The target is the head decoration protein of Negativicoccus succinicivorans.

Target sequence: MNLVNKNVGSAAWETLLAGNFPVKTRTITLKKPDKEILFGSAIGLATADKKGALVSKAASDGTEKVYGILLHDVAVADADVPAVVAVTGEFVQDHIIFADGTKADDVRLQAEDRNIYLRKLVNVDKGEK

Starting nanobody, numbered sequentially along the chain: QVQLQQSGGGLVQAGGSLRLSCAASGRTSSIHAVGWFRQAPGKEREFVGGILWLIGLTTYADSVRGRFTISRDDAKATVYLQMNSLKPEDTAVYYCATDEDGEEYDQEMNPDIWGQGTQVTVSS

Co-folded model of the target and the binder:
Amino acid sequence: MNLVNKNVGSAAWETLLAGNFPVKTRTITLKKPDKEILFGSAIGLATADKKGALVSKAASDGTEKVYGILLHDVAVADADVPAVVAVTGEFVQDHIIFADGTKADDVRLQAEDRNIYLRKLVNVDKGEK
Amino acid sequence: QVQLQQSGGGLVQAGGSLRLSCAASGRTSSIHAVGWFRQAPGKEREFVGGILWLIGLTTYADSVRGRFTISRDDAKATVYLQMNSLKPEDTAVYYCATDEDGEEYDQEMNPDIWGQGTQVTVSS
């Protein structure tokens, strides 16, 4: 079963998805968000404590790698909070948010090892069969 | 640990509606998803639909899509199954279920915590 079902609430999440690869989900602990983290953010897990943060290629604590894609907005909080991420799926890369100048190409191969596929817009599919 | 207590159910004519409740207690912070399942006499238990606990995202088996709706009341830690346009084929014991460390909320769920079951009977 996929997360291609509608009615995610505050976000048009079906526009996040670029294909039919099954989406699996997980609830994680997100490090205290000192600013809003938006739906579609790429989330990595720190190796030491398994807490999530926005993916940055400049990091070296494990959060330089994509673990999942955030499925809802997360407001600023004073403590760590639970968050739901997609841990597999096909996503429109232009809708995925990273930190510190990080781009889809910086994480594409690593994300694919986890069955997270970052796709370019499909409206240029003249070569499809 | 989590415990699930069901309520609702009963007898209804075809075309009618019922709402089932599944109240969670205990360590509800460990819940990722709650699934609804049903088992008719002489048949295997089957997935009906599921809901992600934190964000309310739902999925449904094809046989009930468009007729059944799953929702959650955060304040009561309760999940509901609203069943509309009921058919005699919907007659079954309905169960809510979860698993504390599970990652699935669709038909691939393998729950280890189950509610007690609620009979739904749809007469023609």
């Amino acid at each position: 079963m996929n997360l291609v079902n509608k009615n995610v609430g505050s976000a048009a999440w079906e526009t996040l998805l670029a294909g039919n690869f099954p989406v699996k989900t997980r609830t994680i602990t997100l490090k205290k968000p000192d600013k809003e983290i938006l739906f579609g953010s790429a989330i990595g897990l720190a190796t030491a404590d398994k807490k999530g943060a926005l993916v940055s290629k400049a990091a070296s604590d494990g959060t330089e790698k994509v673990y999942g894609i955030l499925l809802h907005d997360v407001a600023v909080a004073d403590a760590d909070v639970p968050a739901v991420v997609a841990v597999t799926g096909e996503f429109v890369q232009d809708h995925i948010i990273f930190a510190d100048g990080t781009k889809a190409d910086d994480v594409r191969l690593q994300a694919e090892d986890r069955n997270i596929y970052l796709r370019k817009l499909v409206n240029v599919d003249k070569g499809e069969k | 640990q989590v415990q699930l207590q069901q309520s609702g159910g009963g007898l209804v004519q075809a075309g009618g509606s019922l709402r089932l409740s599944c109240a969670a207690s205990g360590r509800t912070s460990s819940i990722h998803a709650v699934g609804w399942f049903r088992q008719a006499p002489g048949k295997e238990r089957e997935f009906v639909g599921g809901i992600l606990w934190l964000i309310g995202l739902t999925t449904y088996a094809d046989s009930v899509r468009g007729r059944f709706t799953i929702s959650r009341d955060d304040a009561k830690a309760t999940v509901y199954l609203q069943m509309n346009s009921l058919k005699p084929e919907d007659t079954a014991v309905y169960y809510c279920a979860t698993d504390e460390d599970g990652e699935e909320y669709d038909q691939e769920m393998n729950p280890d915590i189950w509610g007690q079951g609620t009979q739904v009977t749809v007469s023609s």

Every structure and every effect on binding described here is a computer prediction, not a measurement.

The first candidate makes the replacement Glu108→Trp in the nanobody's CDR3 loop, where the glutamate forms a salt bridge with the target's Lys24. Predicted affinity is essentially unchanged, and the starting design remains the baseline. The nanobody shifts on the target, and the tryptophan finds no lasting partner. The salt bridge appears dispensable, perhaps because the nanobody's Glu104 also pairs with Lys24 in the starting design.

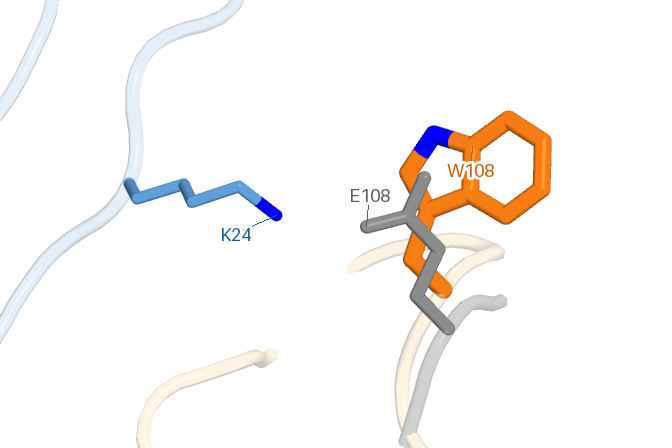
Glu108→Trp beside the target's Lys24, with the old side chain in gray, the new one in orange and the target in blue. Dashes in these pictures mark polar contacts in a single prediction; a bond that most other predictions lack is treated as absent in the text.

Thr59→Gly removes a CDR2 side chain that has no steady contact with the target. This candidate is expected to bind about as well as the baseline, which stays in place. The pose moves, but the glycine makes no steady contact either, so the threonine seems to contribute little at this stage.

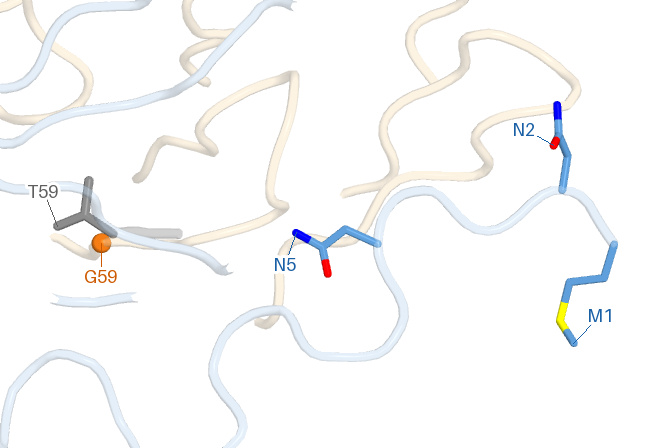
Thr59→Gly, shown with the target's Met1, Asn2 and Asn5.

Also in CDR2, Leu57 rests against Trp13, a helix residue of the target, and the next candidate tries Leu57→Trp. Predicted affinity increases, making this the new baseline. The tryptophan keeps the contact with Trp13 and also reaches the target's Met1, Val8 and Leu71. All of these are hydrophobic, and the likely explanation is that a side chain with more reach covers nonpolar surface that leucine leaves exposed.

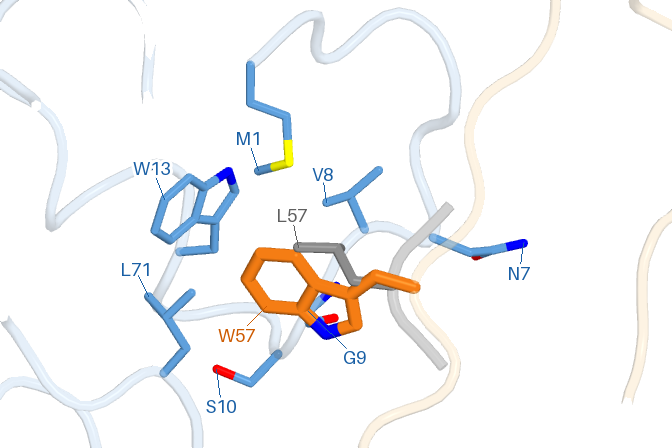
Leu57→Trp among target residues including Met1, Val8, Trp13 and Leu71.

Back in CDR3, Glu103 lies against the target's Arg26 and forms a salt bridge with it. Trimming it with Glu103→Ala has no appreciable effect on predicted binding, so the baseline keeps its glutamate. The pose shifts, and the alanine only grazes Arg26. A salt bridge can look important and still be worth little, possibly because both charges give up favorable interactions with water to form it.

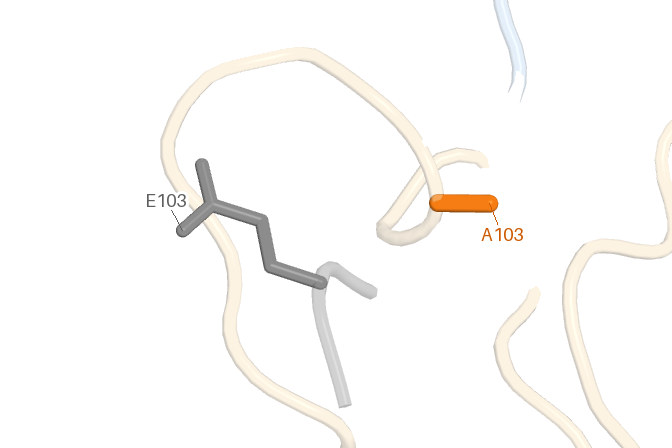
Glu103→Ala, with the previous nanobody overlaid on the new pose and no target residue near enough to draw.

Ile55→Ser changes a CDR2 residue that nestles against the target's His72 and Val84. The replacement is predicted to diminish binding sharply and is discarded. The candidate has no reliable placement on the target, so its contacts cannot be read. Serine is small and polar, and it probably cannot supply the close hydrophobic fit that isoleucine makes with the valine and the histidine ring.

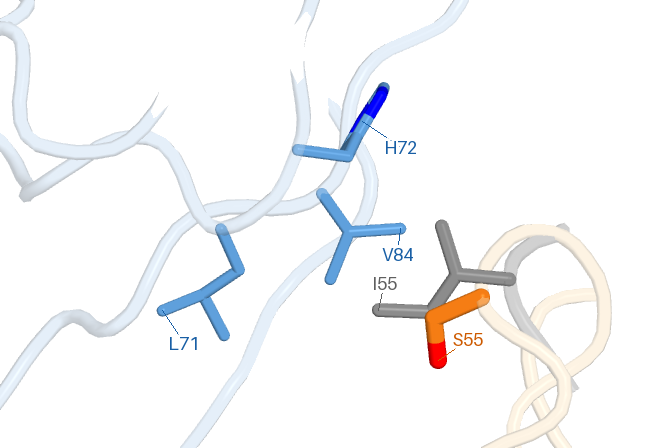
Ile55→Ser overlaid on the baseline's pose, with the target's Leu71, His72 and Val84.

The next candidate combines two CDR3 replacements, Tyr105→Ile and Met109→Thr. In the baseline, Tyr105 touches the target's Met1, while Met109 has no steady partner. Together they are predicted to boost binding, and both are carried forward.

Neither new side chain holds a steady contact with the target. Instead, the pose shifts and their neighbors engage differently. The backbone of the nanobody's Asp101 gains a hydrogen bond to the target's Arg26, and Glu104 trades its salt bridge with Lys24 for hydrogen bonds to the backbone and side chain of Thr25. Glu103 also stops packing against Arg26. The benefit may come from CDR3 settling more closely along this target strand, though neither replacement can be credited on its own.

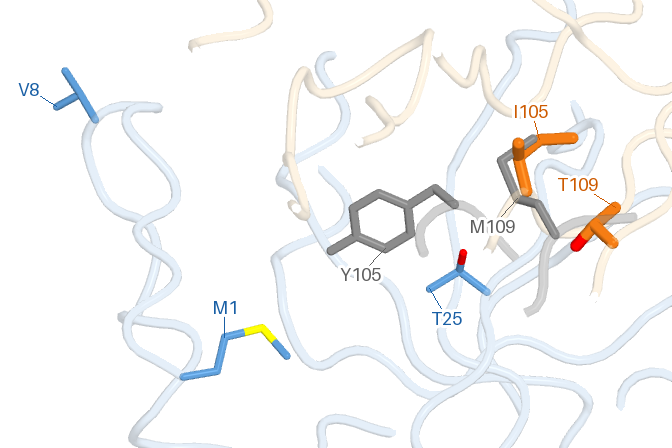
Tyr105→Ile and Met109→Thr, shown with the target's Met1, Val8 and Thr25.

In this baseline, Asp106 of CDR3 forms a salt bridge with the target's Lys24. Asp106→Glu keeps the negative charge and lengthens the side chain by one carbon. The candidate is expected to be a weaker binder, so the aspartate stays. The glutamate has no steady contact, and the pose moves. The nanobody also loses the hydrogen bonds from Asp101 to Arg26 and from Glu104 to the Thr25 side chain, along with the packing of Leu52 on Thr25. Charge alone seems insufficient here: the shorter side chain may pair with the lysine at a distance that suits the rest of the loop.

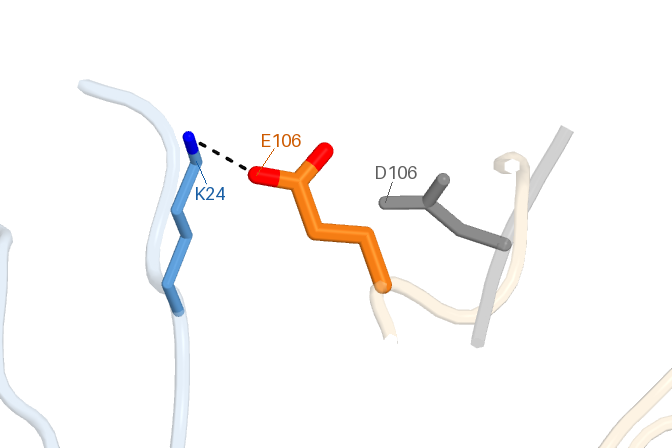
Asp106→Glu near the target's Lys24, with the previous nanobody overlaid on the new pose.

Trp57→Met revisits the CDR2 position whose tryptophan now sits against the target's Leu3, Trp13 and Leu71. Predicted affinity holds about level, and the baseline retains the tryptophan. Methionine keeps Leu3 and Trp13 as partners and touches Val8 in place of Leu71. This suggests that an aromatic ring is optional, and that a long, flexible hydrophobic side chain can cover the patch comparably well.

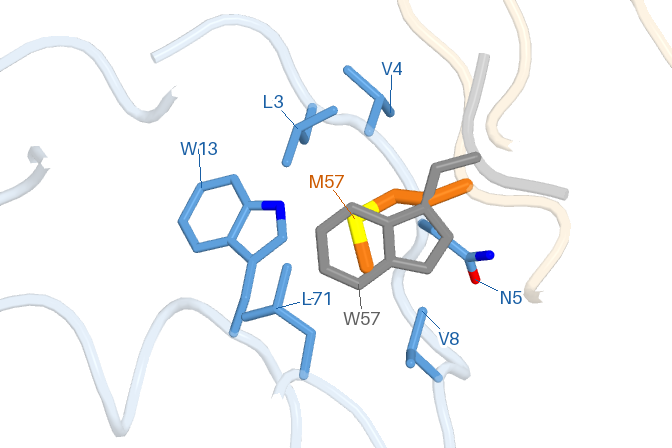
Trp57→Met among target residues including Leu3, Val8, Trp13 and Leu71.

Another pairing joins Ile55→Met in CDR2 with Glu103→Trp in CDR3. The isoleucine is seated against the target's His72 and Val84, whereas the glutamate now makes only light contact with Arg26. Predicted affinity decreases steeply, and neither replacement is kept. No dependable pose emerges. Methionine may lack the compact, branched shape that fits at position 55, or tryptophan may be too bulky beside Arg26. The earlier serine result casts suspicion on position 55, but this candidate cannot separate the two.

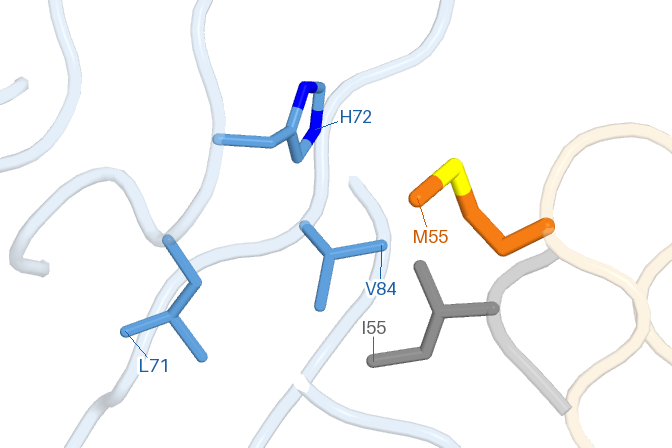
Ile55→Met, shown with the target's Leu71, His72 and Val84.

Glu104→Asp shortens a CDR3 side chain that leans on the target's Lys24 and hydrogen-bonds to both the backbone and side chain of Thr25. The result is expected to be a stronger binder and becomes the baseline. Aspartate preserves those hydrogen bonds and packs against Thr25 instead of Lys24, while the nanobody's Leu52 loses its own contact with Thr25. With one fewer rotatable bond, aspartate plausibly holds the same polar interactions at a smaller cost in flexibility.

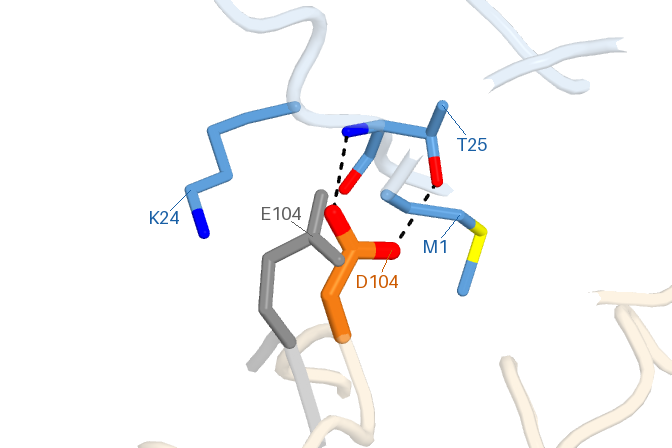
Glu104→Asp, shown with the target's Met1, Lys24 and Thr25.

Leu52 of CDR2 now touches the target's Met1, and Asp106 of CDR3 still pairs with Lys24. The next candidate changes both, with Leu52→Phe and Asp106→Thr. This combination is predicted to diminish binding greatly, and the baseline stands. The nanobody can no longer be placed with confidence. Threonine cannot form the salt bridge, and a rigid phenyl ring may crowd the space that leucine fills, so either or both could be responsible.

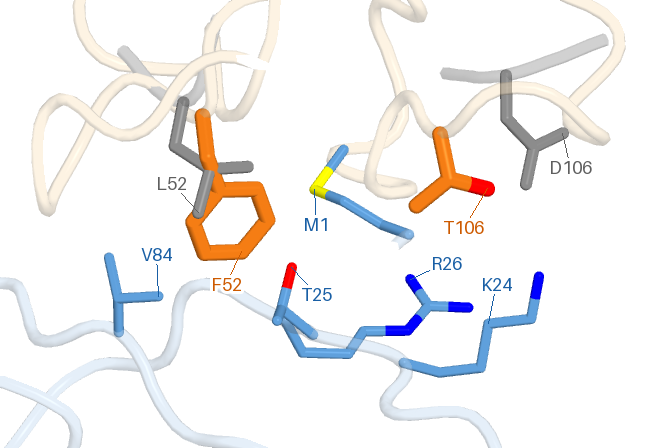
Leu52→Phe and Asp106→Thr overlaid on the baseline's pose, with the target's Met1, Lys24, Thr25, Arg26 and Val84.

Leu52→Val puts a smaller residue at the same CDR2 position, where leucine reaches the target's Met1. Predicted affinity decreases, so the leucine is retained. The valine contacts the target's Val84 and no longer touches Met1. Both side chains are hydrophobic, which points to shape as the likely issue: valine is shorter and branches closer to the backbone.

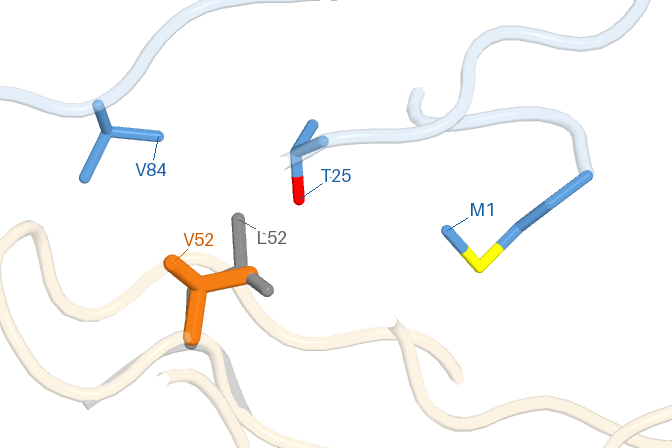
Leu52→Val, shown with the target's Met1, Thr25 and Val84.

Gly102, in CDR3, uses its backbone to hydrogen-bond with the target's Arg26. With Gly102→Trp, the candidate is expected to be a much weaker binder and is set aside. The tryptophan lies against the target's Thr27 and Ile28, but the hydrogen bond is gone, as is the contact between the nanobody's Leu52 and the target's Met1. Glycine probably lets the loop bend and approach the strand in a way that a residue with a side chain cannot easily match, and the added packing does not make up for it.

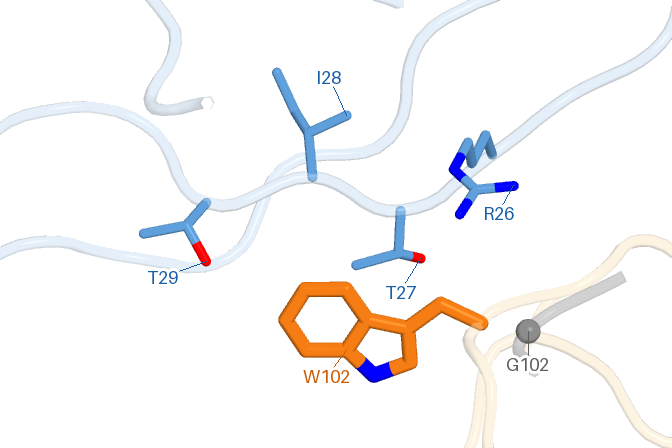
Gly102→Trp beside the target's Arg26, Thr27, Ile28 and Thr29.

His32→Gln and Gly102→Ser come together in the next candidate. His32, in CDR1, lies along the target's Thr25, Arg26 and Thr27 and hydrogen-bonds to the backbone and side chain of both threonines, while Gly102 makes its backbone bond to Arg26. Predicted affinity decreases dramatically, and both replacements are dropped. There is no trustworthy pose to inspect. Glutamine can form hydrogen bonds but lacks histidine's flat, rigid ring, and even serine may be too much at position 102. Both replacements act on the same target strand, and their effects cannot be told apart.

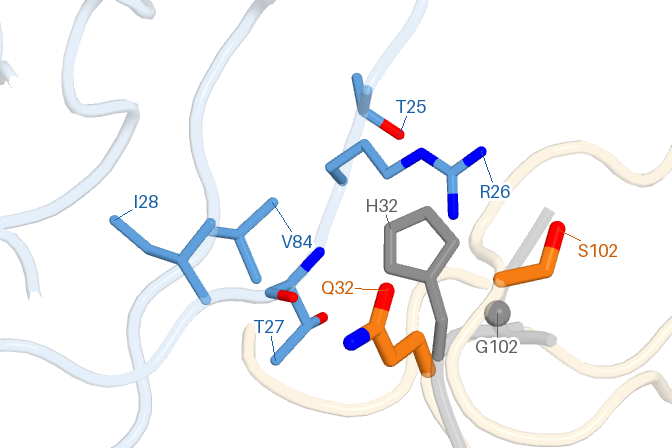
His32→Gln and Gly102→Ser overlaid on the baseline's pose, with the target's Thr25, Arg26, Thr27, Ile28 and Val84.

Gly56→Asp adds a charged side chain between Ile55 and Trp57 in CDR2, where the glycine has no steady target contact. The replacement is predicted to diminish binding severely and is not adopted. The aspartate just brushes the target's Asn7 and Val8, and the nanobody's Leu54 loses contact with the target's Ala83. These small changes do not explain so large a drop. The loop may need glycine's backbone freedom, or a charge may be unwelcome among its hydrophobic neighbors.

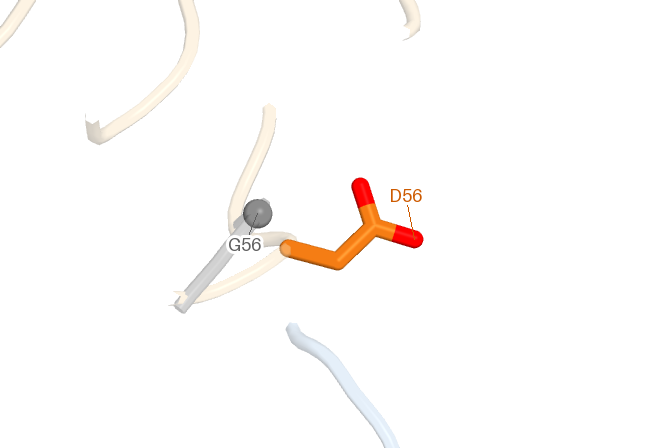
Gly56→Asp, with the previous nanobody overlaid on the new pose and no target residue near enough to draw.

The best design overall carries Leu57→Trp, Glu104→Asp, Tyr105→Ile and Met109→Thr. It has a confidently modelled interface and is expected to be a much stronger binder than the starting nanobody.

Final sequence: QVQLQQSGGGLVQAGGSLRLSCAASGRTSSIHAVGWFRQAPGKEREFVGGILWLIGWTTYADSVRGRFTISRDDAKATVYLQMNSLKPEDTAVYYCATDEDGEDIDQETNPDIWGQGTQVTVSS

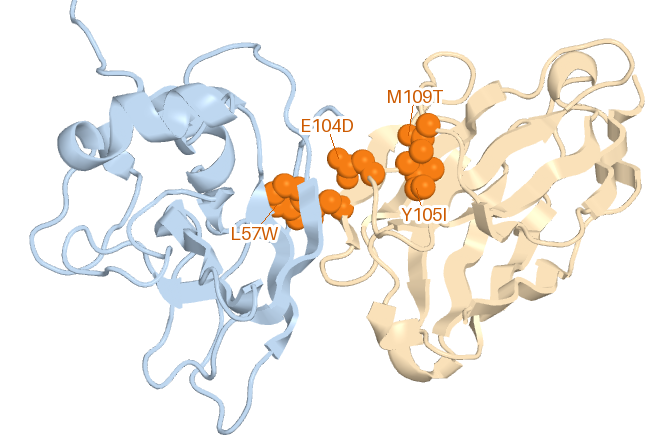
The final complex, with the target in pale blue, the nanobody in pale orange and the side chains that differ from the start as orange spheres.

For this target, the predictions favor a binder that combines hydrophobic packing from CDR2 with closely placed polar contacts from CDR1 and CDR3. In CDR2, that means leucine at position 52 against the target's Met1, isoleucine at 55 against His72 and Val84, and a far-reaching hydrophobic side chain at 57, tryptophan or methionine, for the patch around Trp13. The nanobody's Leu54 also covers the target's Pro82, Ala83 and Val84, though no alternative is tested there.

Along the target's Lys24 to Thr27, the favored design keeps His32 on the two threonines and the backbones of Asp101 and Gly102 bonded to Arg26. Aspartate is preferred to glutamate both at 104, facing Thr25, and at 106, facing Lys24. Ile105 and Thr109 are favored as a pair despite making no steady contact, while the salt bridges from positions 103 and 108 appear optional in the designs where they are removed singly. The predictions argue against shrinking the hydrophobic residues at 52 and 55, lengthening the acid at 106, and putting charge or bulk in place of the glycines at 56 and 102.